# Tuning a minibinder against a bacterial FAS1-like dehydratase domain-containing protein

Target, a bacterial FAS1-like dehydratase domain-containing protein: MATELEYDRSLYGIEHEAGPFEVTESQIQAFSRGIAETNPIYTDAAAAKSQGFQDIVAPPTFCTIMVHRVSLPDIGLKFGGKPVTGGMHAGQRVQARAPITAGDQLTASSHLKEVYPKTGRTGTMVFIVWETTFRNQDGTVVADVQESFIRRG

Starting minibinder, 90 residues: SISLENYQGPGEEALRFLSNDGKSSLSVYLERIPPEGKVYLHVLQNYIDEDWAVVNEVIVTVGPVKTIEEAEELVKKHFPDYKLLEVLYQ

Predicted starting complex, target first:
């Protein structure tokens, strides 16, 4: 008998809004330092301005930390009739779409993309995929981030 | 030999590997998995895809292991085109 996977399927087709989140020079500098970025446009506002940007530029992967500010709803996951306990982040996919500079105001729009089981030697893992789109104050999409989470029955 | 007998942490990154061609890496995370309570490895691959997106994703779970040395050997066995870059667990 196949074990049933239960969760709130009404979440499909619903966007969850968050923000705005201000992007600051200090956030960009800290992120750039943390990834050992050396290109001056990501570390020095004057260097970025001399190359035509409005201010210091965030590295392309910057929204890997912005997603931490987005709260995602619990999907009510049950496996075999039991609420799932434990879990971890299983990965991210970050696609940069446009430059992010200090002073930008980012909004996030997130939706449940996929829930699927994978069965292996240790039992079944459930993967939960959320997709978040970040837009700046002009409505421009600056990044798409997919987050994957693992839960166990 | 670094024992995992008393490891109780939640999903700690323990090892990092680099592919021989330098284009991808592995991040190896520990988990003690019920009901047996044994330590397993989640292997995440890091790469840049054809759309220039930066990706990290779990590709396999392997184990069990009792020591960091066993973990290194198990990952090398499953991924012969990768070399150990860093041991993060202490």
């Amino acid at each position: 008998m196949a074990t049933e996977l239960e969760y709130d399927r009404s979440l499909y087709g619903i966007e969850h809004e968050a923000g705005p989140f201000e992007v600051t020079e200090s956030q960009i500098q800290a992120f750039s330092r943390g990834i050992a970025e050396t290109n001056p446009i990501y570390t020095d506002a004057a260097a970025a301005k001399s190359q035509g940007f409005q201010d210091i530029v965030a590295p392309p992967t910057f929204c890997t930390i912005m997603v931490h500010r987005v709260s995602l709803p619990d999907i009510g996951l049950k496996f075999g009739g039991k609420p799932v306990t434990g879990g971890m982040h299983a990965g991210q996919r970050v696609q940069a779409r446009a430059p992010i500079t200090a002073g930008d105001q980012l909004t996030a729009s997130s939706h449940l993309k996929e829930v699927y089981p994978k069965t292996g030697r240790t039992g079944t893992m459930v993967f939960i995929v959320w997709e978040t789109t970040f837009r700046n104050q002009d409505g421009t999409v600056v990044a798409d981030v997919q987050e994957s989470f693992i839960r166990r029955g | 030999s670094i024992s995992l007998e008393n490891y109780q942490g939640p999903g700690e990154e323990a090892l990092r590997f680099l592919s021989n061609d330098g284009k991808s890496s592995l991040s190896v995370y520990l988990e003690r998995i019920p009901p047996e309570g044994k330590v397993y490895l989640h292997v995440l691959q890091n790469y840049i895809d054809e759309d220039w997106a930066v990706v990290n994703e779990v590709i396999v779970t392997v184990g069990p292991v009792k020591t960091i040395e066993e973990a290194e050997e198990l990952v090398k066995k499953h991924f012969p085109d990768y070399k150990l870059l860093e041991v993060l667990y202490q």

The site consists mostly of target strands. The binder's fourth strand pairs with one of them, binder V54, N56 and V58 making backbone hydrogen bonds to target V94, Q92 and A90. At one end, binder D49 and D51 form salt bridges with target R93. At the other, the binder's second and third strands meet target M88, T122 and R152.

All structures and binding effects described here are computed predictions, not measurements. Each mutant is built on and compared with the reference, the best design so far, which is initially the starting sequence.

## 1. Y40L + A53D

Y40L + A53D is predicted to be damaging. In the reference, binder Y40 on the third strand rests against target T122, and A53 on the fourth against target R93 and Q95. The mutant cannot be placed reliably on the target, and neither substitution can be blamed alone.

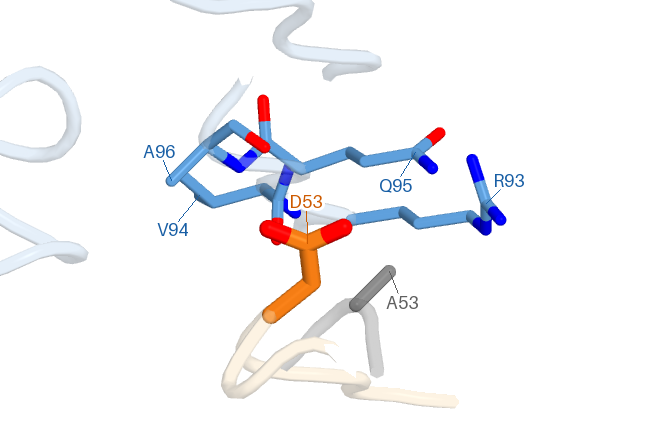
A53D, overlaid on the reference pose near target R93, V94, Q95 and A96, with the old side chain gray, the new one orange and target residues blue. Throughout, dashed lines are the polar contacts of just the one model drawn; the description keeps to bonds found in a majority of the models.

## 2. V55Y

With V55Y, computed binding goes down. Binder V55 lies in the pairing strand, against target R93. The tyrosine may be too bulky there, though the mutant's modelled position is too uncertain to show it.

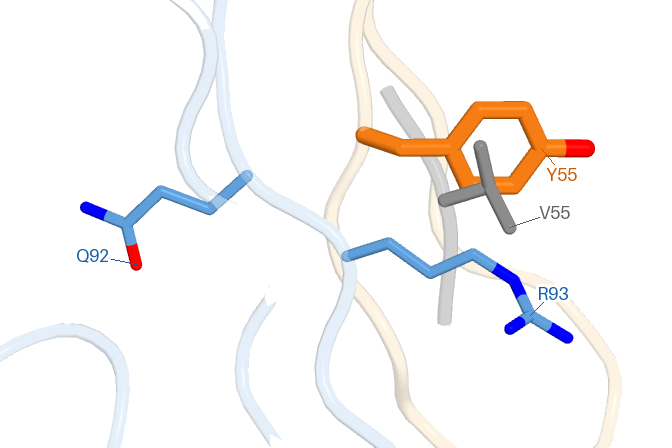
V55Y beside target Q92 and R93.

## 3. V55A

V55A scores below the reference, and it too lacks a dependable pose. Alanine offers target R93 less surface and favors strands less than valine does. Since larger and smaller residues both lose, valine's compact, branched shape probably suits this position.

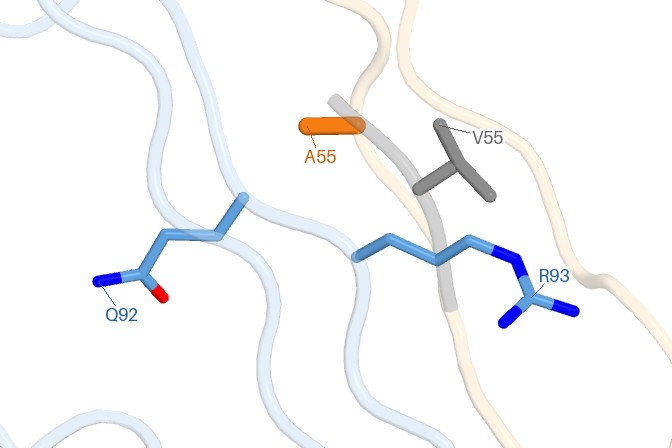
V55A, overlaid on the reference pose beside target Q92 and R93.

## 4. E31Y

Computed binding goes down with E31Y. Binder E31, on the second strand, forms a salt bridge with target R152. Neutral tyrosine cannot replace that charge pairing, a plausible cause, although its own contacts remain unresolved.

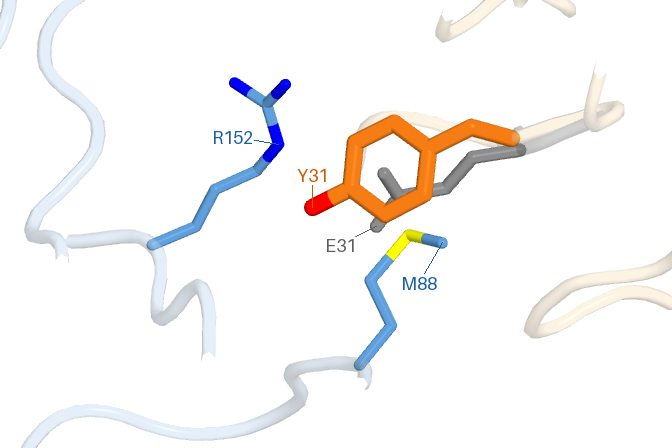
E31Y, overlaid on the reference pose near target M88 and R152.

## 5. V58W + H78E

V58W + H78E scores far above the reference and replaces it. The side chain of binder V58 touches only target A90. W58 keeps the backbone hydrogen bond to A90 while its ring reaches target K118, M125, F127 and I150, a largely nonpolar patch suited to a broad aromatic group. Binder N56 gives up some contact with target Q92.

Binder position 78, in the helix, makes no lasting target contact before or after. The contacts thus suggest a role for tryptophan, but no mutant separates the two substitutions, and both carry forward.

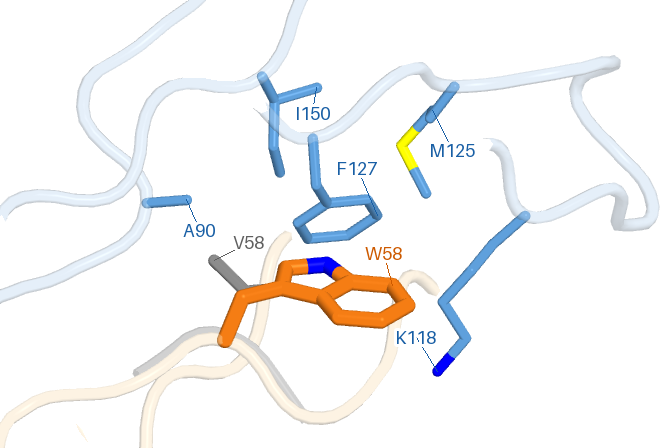
V58W among target A90, K118, M125, F127 and I150.

## 6. G63D

G63D is predicted to be severely damaging. Binder G63 sits in a loop and only grazes target R121. An acid near arginine might seem attractive, yet no trustworthy pose emerges. The loop may need glycine's small size or backbone freedom.

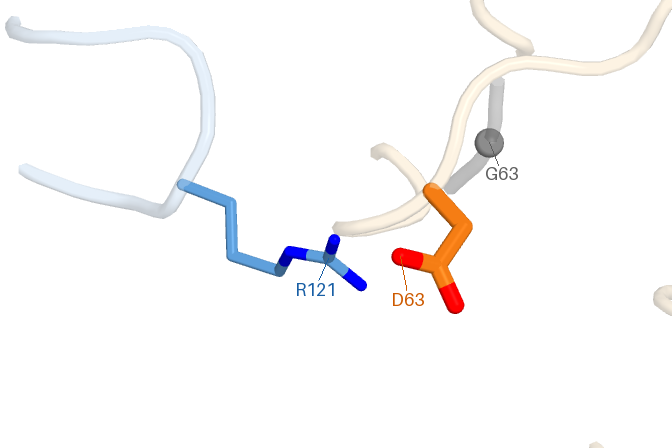
G63D, overlaid on the reference pose near target R121.

## 7. Y40Q

Y40Q scores below the reference. The binder tyrosine leans on target T122, whereas glutamine finds no stable partner. The ring probably supplies useful packing, a reading compatible with the earlier mutant containing Y40L.

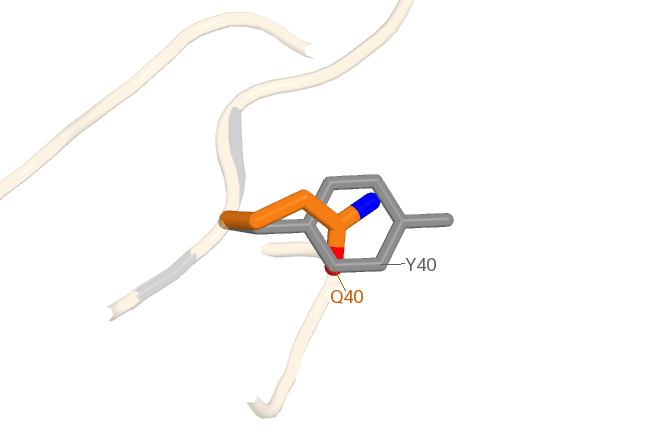
Y40Q, with the reference binder overlaid on the mutant's pose.

## 8. V60D

V60D is predicted to be advantageous and joins the reference. Binder V60, on the fourth strand, has no persistent target contact, but D60 forms a salt bridge with target R121. Neighboring binder T61 also gains a backbone hydrogen bond to that arginine. The added charge appears to secure this end of the strand to the target loop.

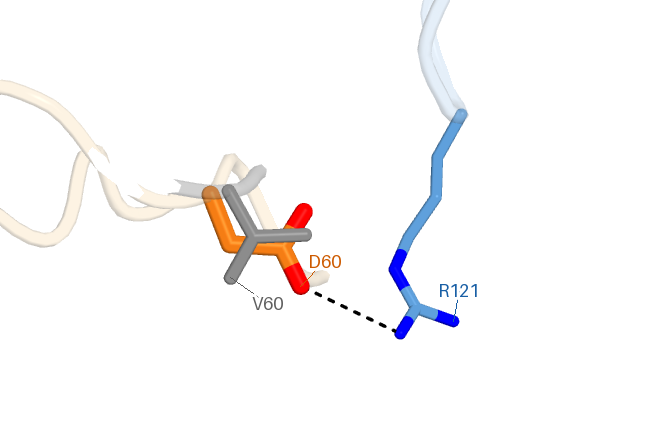
V60D beside target R121.

## 9. H42N

With H42N, computed binding goes up, and the mutant becomes the reference. On the binder's third strand, asparagine preserves histidine's contact with target M88 and adds a hydrogen bond to target R152, against which binder E31 now also packs. The amide oxygen is a good acceptor for arginine, which may explain the gain.

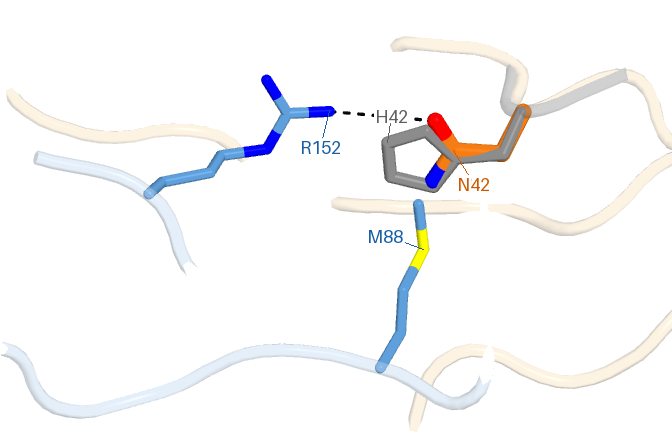
H42N with target M88 and R152.

## 10. L44W + A53E

L44W + A53E scores far below the reference. Binder L44, on the third strand, only brushes target H89, A90 and G91, while W44 sits against them. Binder E53 forms a salt bridge with target R93 and still touches Q95, and binder W58 gains packing on target A90.

However, binder I33 loses target T122 and R152, and binder E31 loses its packing on R152. Local gains may come at the expense of fit elsewhere, though which substitution is responsible is unknown.

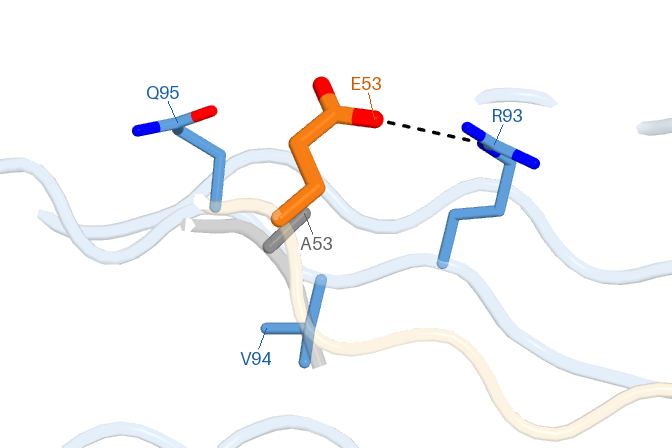
A53E near target R93, V94 and Q95.

## 11. L15A

L15A is predicted to be tolerated, with essentially no change, and is not carried forward. Neither leucine nor alanine at this position on the binder's first strand engages the target consistently.

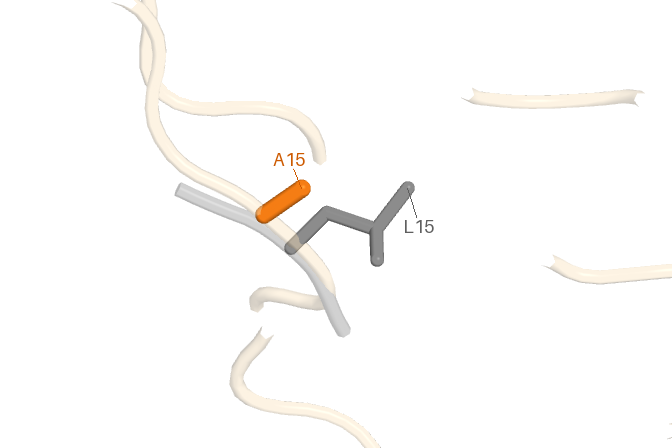
L15A on the binder, with no target residue close enough to draw.

## 12. D60P

Computed binding goes down sharply with D60P. Proline touches target M125 but forfeits the salt bridge to R121. The binder shifts, separating its E31 from target R152 and its I33 from target T122. Besides removing the charge, proline may distort the strand with its constrained backbone.

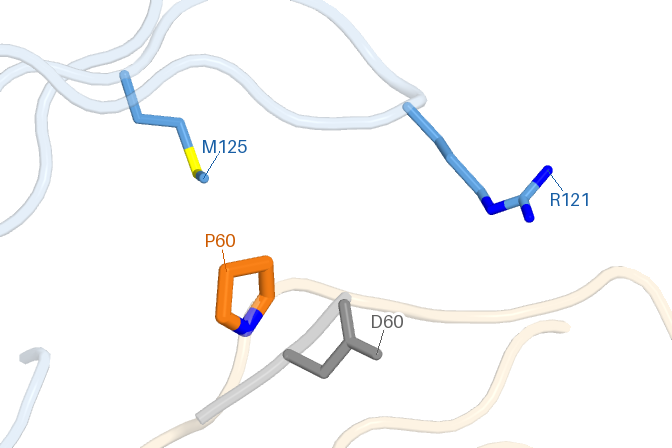
D60P near target R121 and M125.

## 13. T61Y

T61Y, on the binder's fourth strand, is predicted to be damaging. Tyrosine retains threonine's packing on target T122 but loses the backbone hydrogen bond to R121. Binder D60 loses its salt bridge, and target R152 loses the packing from binder E31 and the hydrogen bond from N42. The ring may crowd this polar network.

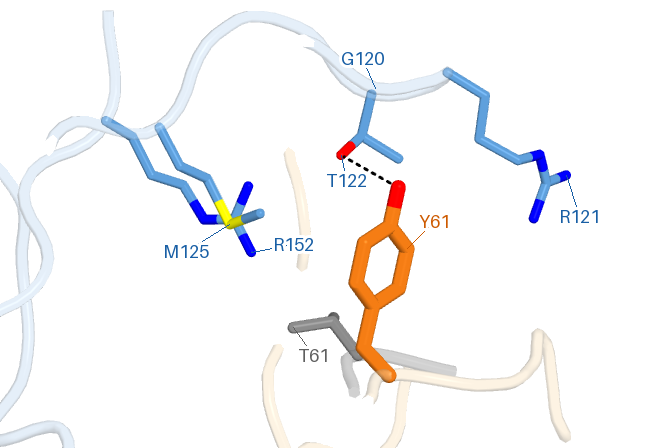
Binder T61Y among target G120, R121, T122, M125 and R152.

## 14. T61Q

Binder T61Q scores about level with the reference, which keeps threonine. Glutamine preserves the backbone bond to target R121 and forms hydrogen bonds with T122 and R152. Meanwhile, R152 loses packing from binder E31 and I33 and its bond to binder N42. These gains and losses seem to cancel.

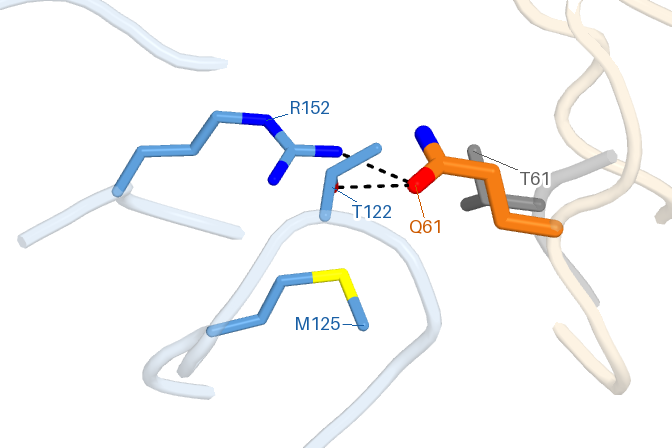
Binder T61Q near target T122, M125 and R152.

## 15. E57F

E57F is predicted to be strongly damaging. Binder E57, in the pairing strand, hardly reaches target A90 and G91. F57 instead lies against target R93, as does binder W52, while binder D49 and D51 lose their salt bridges to that arginine and A53 loses its contact with it. The new packing appears a poor trade for the charge pairs.

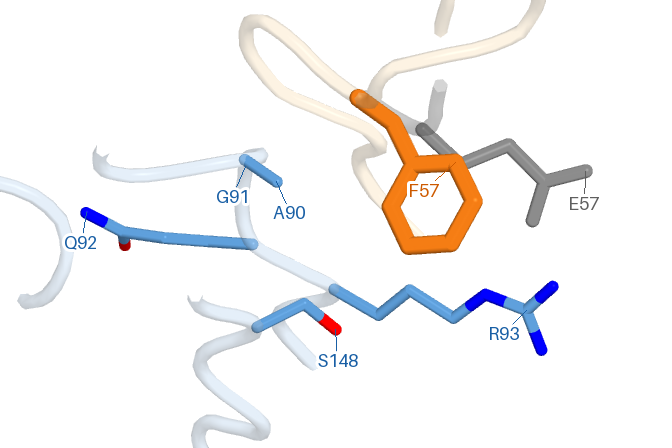
E57F near target A90, G91, Q92, R93 and S148.

## 16. E31L

With E31L, computed binding goes down. Leucine settles against target M88 and gives up the salt bridge to R152. Binder I33 and N42 also lose contact with R152, although binder T61 gains a hydrogen bond to it. Together with E31Y, this suggests that the negative charge matters here.

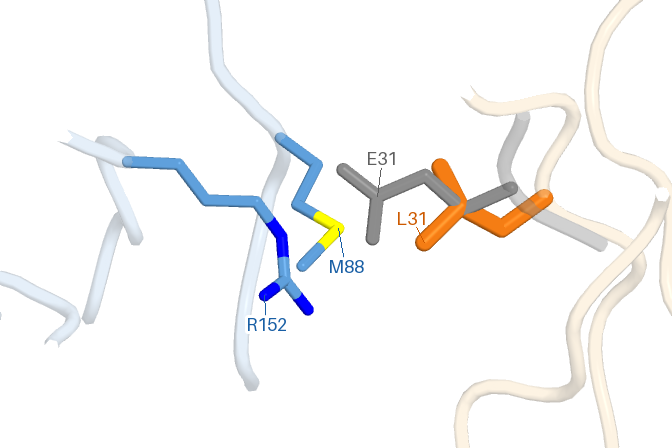
E31L with target M88 and R152.

## The final design

The best design carries H42N + V58W + V60D + H78E. It scores far above the start, and its interface is predicted with confidence.

Final sequence: SISLENYQGPGEEALRFLSNDGKSSLSVYLERIPPEGKVYLNVLQNYIDEDWAVVNEWIDTVGPVKTIEEAEELVKKEFPDYKLLEVLYQ

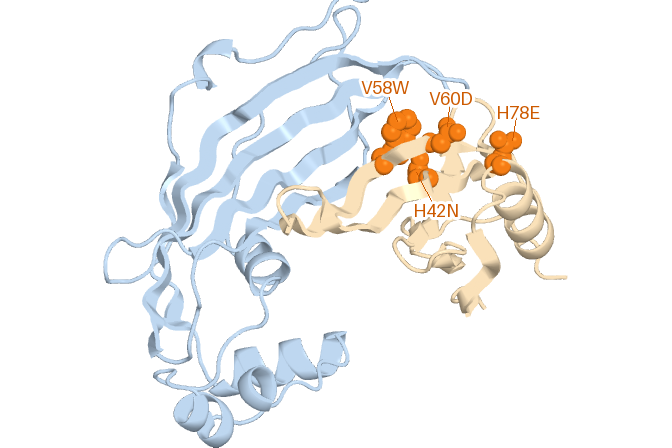
The final complex, with the target pale blue, the binder pale orange and side chains that differ from the start as orange spheres.

## What this target wants

The predictions favor a binder strand paired with target A90, Q92 and V94. Along it, they favor valine at 55 and probably a large aromatic at 58, facing target M125, F127 and I150, although W58 is tested only alongside H78E.

They also favor polar partners for the target's arginines: binder D49 and D51 for R93, D60 for R121, and E31 with the amide of N42 for R152. Binder I33 and Y40 supply packing on target T122, while threonine or glutamine at binder 61 maintains the backbone bond to target R121.

On the binder, the predictions argue against removing the acid at 31 or the ring at 40, and against aromatics at 55, 57 or 61, proline at 60, aspartate at 63, and the L44W + A53E pair. In these models, a new contact is of little value when it costs the existing interactions with the arginines.